# A minibinder against an EthD family reductase

The starting design was a 67-residue minibinder that lay with its second helix across the target, an EthD family reductase from Chloroflexota (possibly one domain of the protein). Nothing here was measured: every structure and every effect on binding is a prediction.

Target sequence: MYKLVIIVPRQSVIHSLQEHWPKFLHLAERMPGLVRESHTRPHTYLYGMQRLELIQEFYFPDLPALEAALLSDVGQAAGSMLQEITGGRVTVLIAEHMEASLPIEATDAA

Starting binder sequence: MSKYTVEELLKMARSFFKEVKKKGKPGLADKYEAEKLRDYARAHIASGNKNPELKEVVKLAEEVINQ

Modelled complex:
Amino acid sequence: MYKLVIIVPRQSVIHSLQEHWPKFLHLAERMPGLVRESHTRPHTYLYGMQRLELIQEFYFPDLPALEAALLSDVGQAAGSMLQEITGGRVTVLIAEHMEASLPIEATDAA
Amino acid sequence: MSKYTVEELLKMARSFFKEVKKKGKPGLADKYEAEKLRDYARAHIASGNKNPELKEVVKLAEEVINQ
């Protein structure tokens, strides 16, 4: 599985991001081939200097599907809106994604 | 500090919840908007507004966020 990863650094104009982010998501959710999405907001930093506002991810079954989504009219419009909303202060990357679910032990009565 | 008056907020919330119900499943855009509406409603409640519809907005918004 492949994913598009959007990393937005902490912004000095946070109210503008909050107001416009739903519009971006609504548009991006229409990308062809999109199978899953996730939204992550940092809570507590354990170490590191860079501060992030959010991490948004869009999942696709394979790299060709992701690339087709980026080239689509919807993907191009979403990319332009993202640049407007963030003032171009954003990192966007394509990543390989692997995940596994680990067994959850049954809870015994204590 | 809410950006919207209570009347403006309630109109926005009613329209939003109606549209989300038509979809059947909320996406992340819907969850993000629900968080915004919840936070505005909470700000009015914290400022002492007693309109019971504000608590209803919070409840419905949290139902969207958690699904």
């Amino acid at each position: 599985m492949y994913k598009l990863v959007i990393i937005v650094p902490r912004q000095s104009v946070i109210h503008s991001l909050q107001e416009h982010w739903p519009k971006f998501l609504h548009l991006a959710e229409r990308m062809p081939g999109l199978v899953r999405e996730s939204h992550t907001r940092p809570h507590t930093y354990l170490y590191g200097m860079q501060r992030l506002e959010l991490i948004q991810e869009f999942y696709f079954p394979d790299l060709p599907a992701l690339e087709a989504a980026l080239l689509s009219d919807v993907g191009q419009a979403a990319g332009s809106m993202l640049q407007e909303i963030t003032g171009g202060r954003v990192t966007v990357l394509i990543a390989e994604h692997m995940e596994a679910s680990l067994p959850i032990e049954a809870t015994d009565a204590a | 500090m809410s950006k919207y008056t209570v009347e403006e907020l309630l109109k926005m919330a009613r329209s939003f919840f109606k549209e989300v119900k038509k979809k059947g499943k909320p996406g992340l855009a819907d969850k993000y908007e629900a968080e915004k509406l919840r936070d505005y409603a909470r700000a009015h409640i914290a400022s002492g507004n007693k309109n019971p519809e504000l608590k209803e907005v919070v409840k419905l918004a949290e139902e969207v966020i958690n699904q």

Binder L28 rested on the target's strand residues E37, S38 and H39, with backbone hydrogen bonds to target E29 and E37. Binder A29 lay against L25 and H26 of a target helix and also made a backbone hydrogen bond to E29. Binder Y32 spread over target Q18, W21, P22, L25 and H39. Salt bridges joined binder E35 to target R41 and binder K3 to target E19.

Mutations always refer to the binder. Each step was made on the running best and compared with it.

## The middle of helix 2

Step 1 was Y32A, and predicted affinity increased. Of the broad patch that the tyrosine had covered, alanine kept only target P22, while binder Y40 gained a hydrogen bond to target E19. The ring may have been too bulky to let the helix settle, so a residue with many contacts was not necessarily a good fit. Y32A was carried forward.

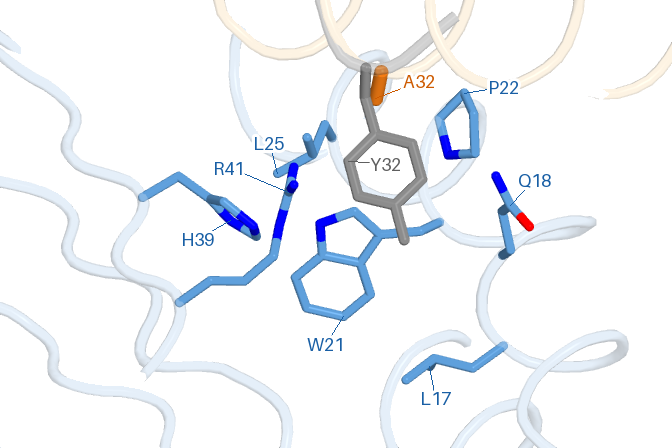
Y32A with target Q18, W21, P22, L25 and H39; in the close-ups, old side chains are gray, new ones orange and target residues blue. Dashes in these pictures mark polar contacts in a single prediction; the text counts only contacts that most of the models share.

Step 2, A32E, was predicted to weaken binding greatly. Alanine had rested against target P22, whereas the glutamate variant could not be placed on the target with confidence. A charge beside W21, P22 and L25 would probably lose its surrounding water with little compensation. The running best kept A32.

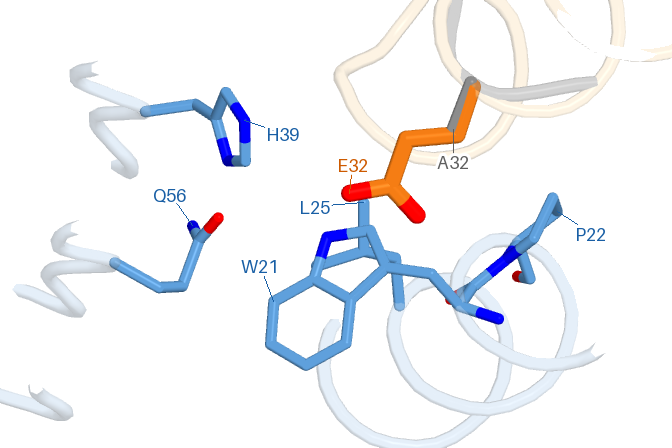
A32E laid onto the earlier design's pose, with target W21, P22, L25 and H39.

In step 3, E33W was strongly disfavored by the calculation. Binder E33 had only grazed target P22, yet tryptophan left the model without a reliable docking arrangement. That light contact explained little, though the large, rigid ring may have lacked room. The mutation was dropped.

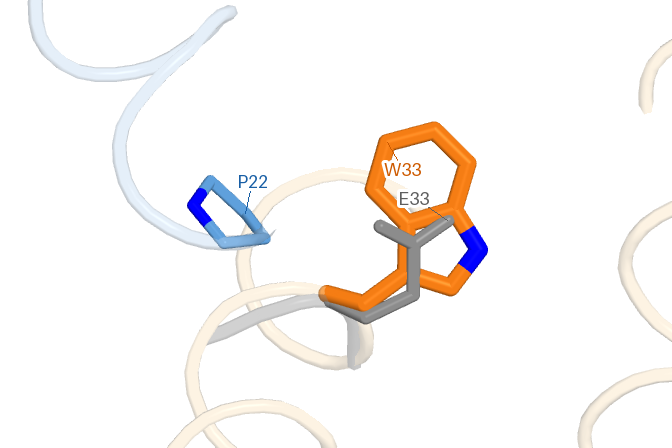
E33W laid onto the earlier design's pose, with target P22.

Step 4 combined A29G/E35L and underperformed in silico. Glycine lost alanine's packing against target L25 and H26, although its backbone hydrogen bonded to H26 as well as E29. Leucine still touched target R41 but could not form a salt bridge, and binder R38 now sat near that same positive charge. Lost packing, glycine's poor helix propensity or the altered charges could each have contributed. Neither mutation was kept.

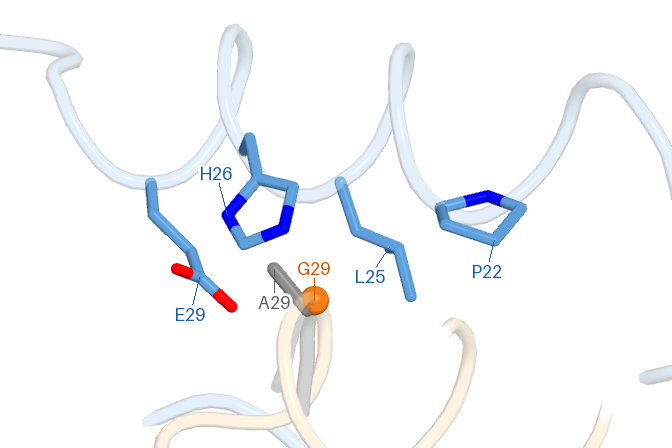
A29G with target P22, L25, H26 and E29.

With E35W in step 5, predicted affinity decreased sharply. The salt bridge to target R41 was no longer possible, and no dependable pose emerged. Tryptophan can stack against arginine, but here it apparently could not stand in for the carboxylate. E35 stayed.

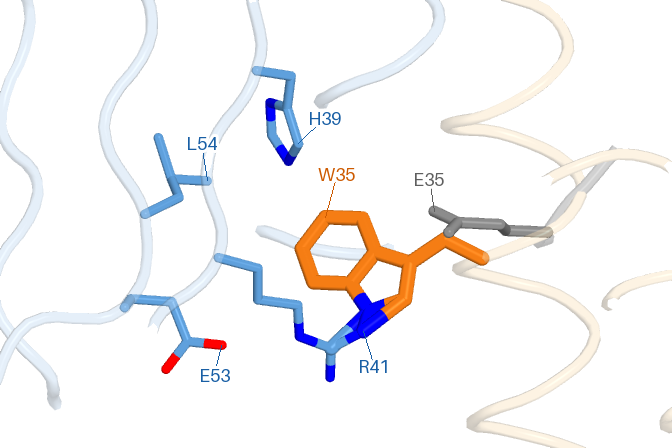
E35W with target H39, R41, E53 and L54.

Step 6 made E35K, which was predicted to destabilize the complex. Lysine replaced the partner of target R41 with a like charge, and the binder's placement was again uncertain. Both single mutations at this position suggested that the acidic side chain mattered, and the running best retained it.

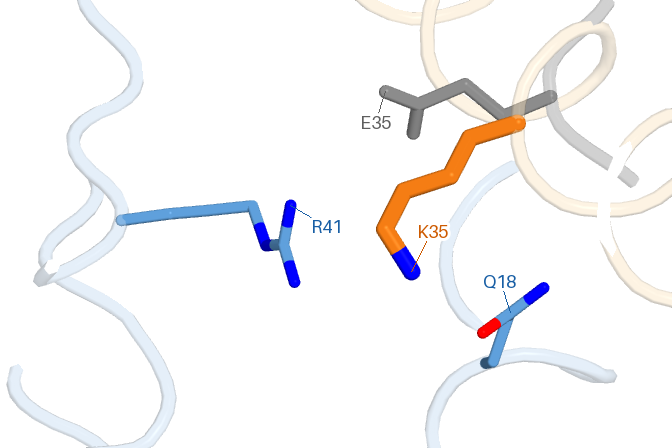
E35K with target Q18 and R41.

## The start of helix 2 and its far end

The calculation favored A29S in step 7. Serine preserved the packing on target L25 and H26 and the backbone hydrogen bond to target E29, and it added a further hydrogen bond to that glutamate. Its hydroxyl probably supplied a polar partner while taking up little extra space. This design became the running best.

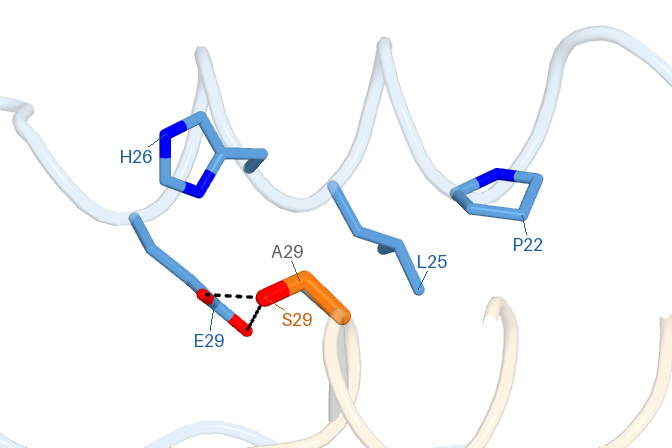
A29S with target P22, L25, H26 and E29.

Step 8, D39N/I45R, left predicted affinity essentially unchanged. Both positions lay further along helix 2, and neither had a persistent contact with the target before or after. Removing a negative charge and adding a positive one there seemed to matter little, and the pair was not adopted at this step.

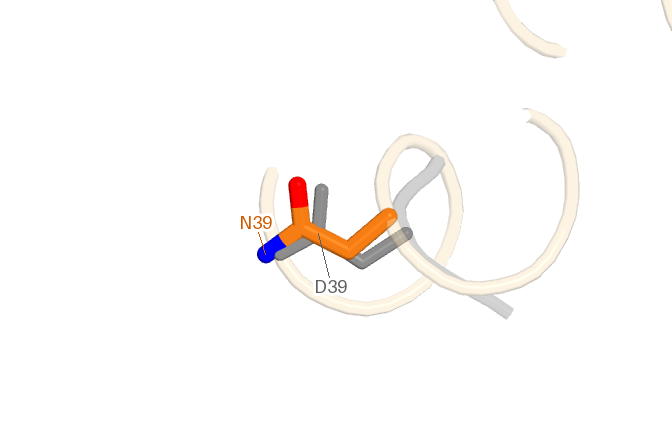
D39N, with no target residue close enough to be drawn.

A43E, in step 9, was about neutral in silico. Neither alanine nor glutamate at this helix 2 position engaged the target consistently, so the new charge presumably remained in solvent. The running best stood.

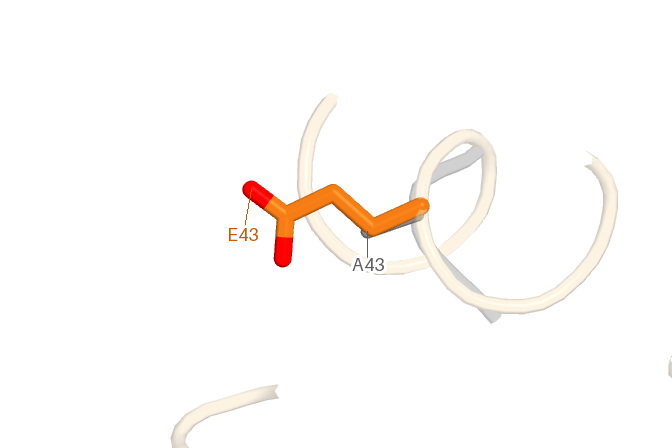
A43E, with no target residue close enough to be drawn.

Step 10 introduced G27L/D39N/I45R and was predicted to strengthen binding. In the loop before helix 2, glycine had only brushed target E29 and E37, whereas leucine packed against E29, plausibly along the nonpolar stem of its side chain. Binder N39 and R45 again had no lasting contacts. Because those two mutations had been neutral on the same background in step 8, G27L was the likely source of the gain. All three were carried forward.

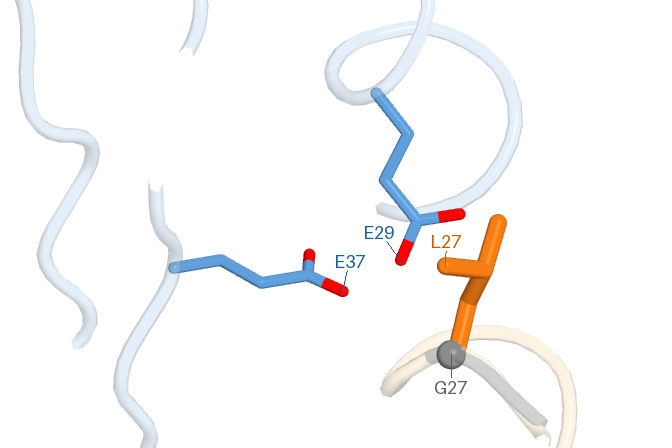
G27L with target E29 and E37.

In step 11, L27N/L28K/E35W underperformed by a wide margin in silico. It removed the leucine lying on target E29, the leucine lying on the target strand and the salt bridge to R41, and the model found no convincing pose. E35W had been very damaging alone, so this result could not establish the cost of replacing either leucine. The set was discarded.

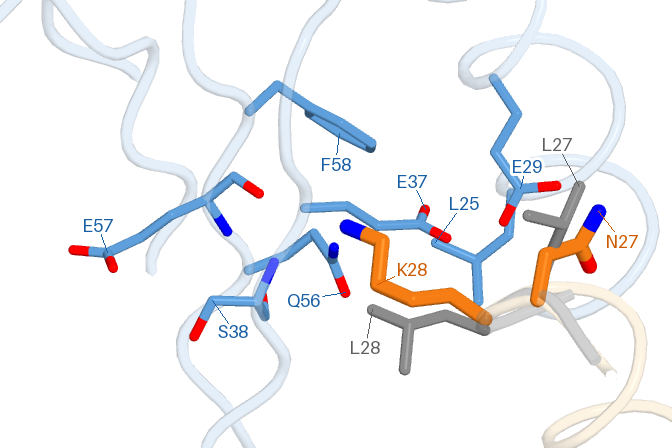
L28K and L27N laid onto the earlier design's pose, with target L25, E29, E37, S38 and F58.

Predicted affinity decreased with L28I in step 12. Isoleucine kept the backbone hydrogen bonds to target E29 and E37 and the packing on E37, S38 and H39, so the contacts did not explain the loss. Isoleucine branches closer to the backbone than leucine, which may have made it a poorer fit at the start of the helix. L28 was retained.

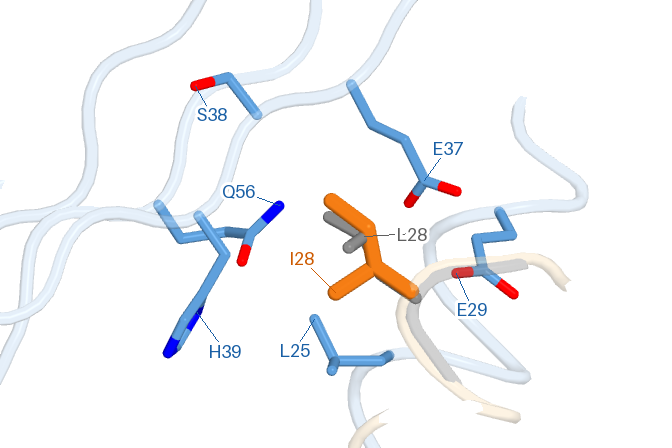
L28I with target L25, E29, E37, S38 and H39.

## The N-terminal loop and the face of helix 2

Step 13, K3P/K23A, outperformed the running best in silico. Proline gave up the salt bridge to target E19 and only skimmed that residue, while position 23, in helix 1, had no regular target contact in either form. Elsewhere, binder Y4 gained packing on E19, K36 gained packing on Q18, and N39 formed a hydrogen bond to Q18. Binder K36 also lost a hydrogen bond to the backbone of E19.

Proline may have restrained the loop and helped this end of the interface settle differently, but the effect of K23A was not separated out. Both mutations entered the running best.

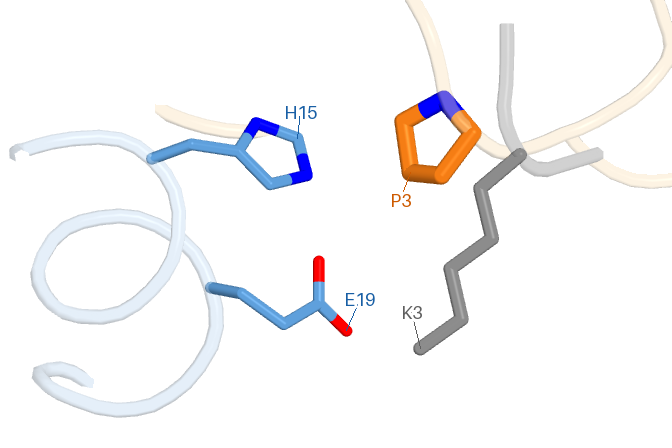
K3P with target H15 and E19.

Y4G/E33F, in step 14, was predicted to destabilize the complex severely. Binder Y4 had both packed against and hydrogen bonded to target E19, and E33 by now packed on P22. With glycine and phenylalanine in their places, the model could not settle on a pose. The outcome echoed the aromatic substitution at position 33 in step 3, but losing the tyrosine could also have been responsible. Neither change was kept.

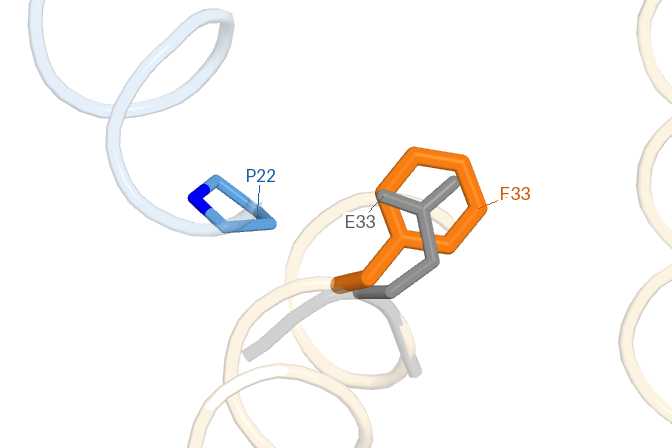
E33F laid onto the earlier design's pose, with target P22.

Step 15 was M1S/N51D, and the calculation showed no real preference. Methionine had made glancing contact with target H15, which serine did not maintain, and loop position 51 stayed out of steady contact as either asparagine or aspartate. Both sites appeared peripheral, and the running best was unchanged.

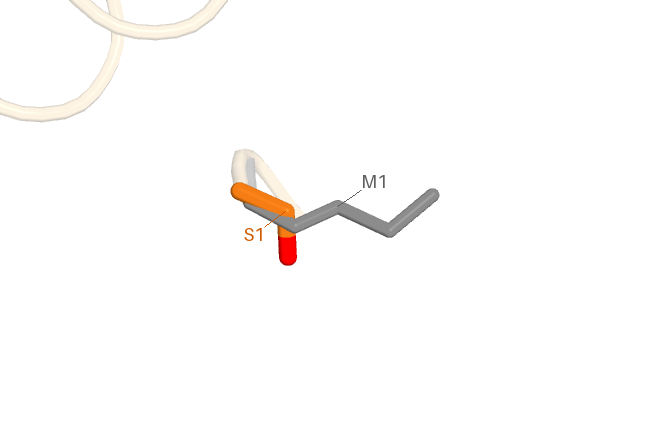
M1S, with no target residue close enough to be drawn.

Step 16, P3Y/A32V/K36N, was predicted to weaken binding. Tyrosine at position 3 packed on target H15, as did binder Y40, and valine reached beyond P22 to target L25 and H39. Asparagine exchanged lysine's packing on target Q18 and E19 for a hydrogen bond to the Q18 backbone. Meanwhile, binder Y4 lost its packing on E19 and N39 lost its hydrogen bond to Q18.

The new contacts apparently did not repay those lost around Q18 and E19. Renewed crowding at position 32 was also possible, though no single mutation could be blamed. The set was not carried forward.

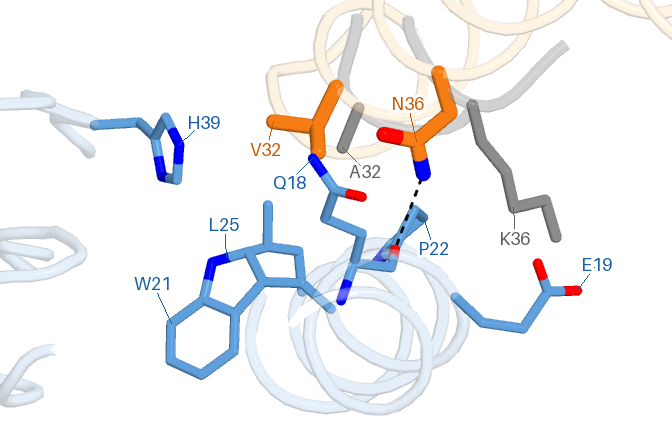
A32V and K36N with target Q18, E19, P22, L25 and H39.

The calculation heavily disfavored S29Q/E33I/E35I in step 17. These mutations replaced the small serine bonded to target E29, the glutamate against P22 and the glutamate paired with R41, and no trustworthy pose remained. Losing the salt bridge fitted the earlier results at position 35, although a longer side chain at 29 or a branched one at 33 may have added to the cost. All three were dropped.

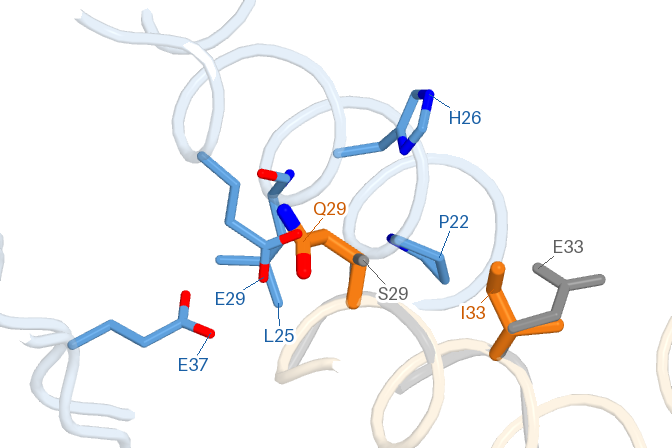
S29Q and E33I laid onto the earlier design's pose, with target P22, L25, H26 and E29.

## The whole interface

The best design overall came from step 13 and carried K3P/K23A/G27L/A29S/Y32A/D39N/I45R. It far outperformed the starting design in silico, and its interface was modelled with confidence.

Final binder sequence: MSPYTVEELLKMARSFFKEVKKAGKPLLSDKAEAEKLRNYARAHRASGNKNPELKEVVKLAEEVINQ

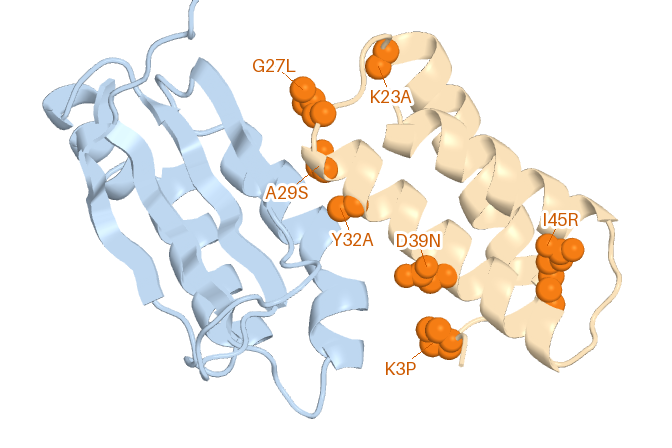
The whole final complex, with the target pale blue, the binder pale orange and the side chains that differ from the start shown as orange spheres.

For this target, the predictions favored a close fit along helix 2 and the loop before it. At binder position 27 they favored leucine against target E29, and at 28 leucine against the E37–H39 strand, where even isoleucine did less well. Position 29 suited serine, small enough to lie against target L25 and H26 while hydrogen bonding to E29. Position 32 suited alanine against target P22, and position 35 favored glutamate opposite target R41.

The best design also held binder E33 against target P22 and gathered Y4, K36, N39 and Y40 around target Q18 and E19, although the individual worth of those four residues was not isolated. The salt bridge from binder K3 appeared dispensable, and changes at positions 1, 43, 45 and 51 seemed to matter little.

The predictions argued against tyrosine or a negative charge at 32, a large aromatic at 33, and giving up the acid at 35. Across this surface, they favored side chains of suitable size, shape and charge over those that simply touched more of the target.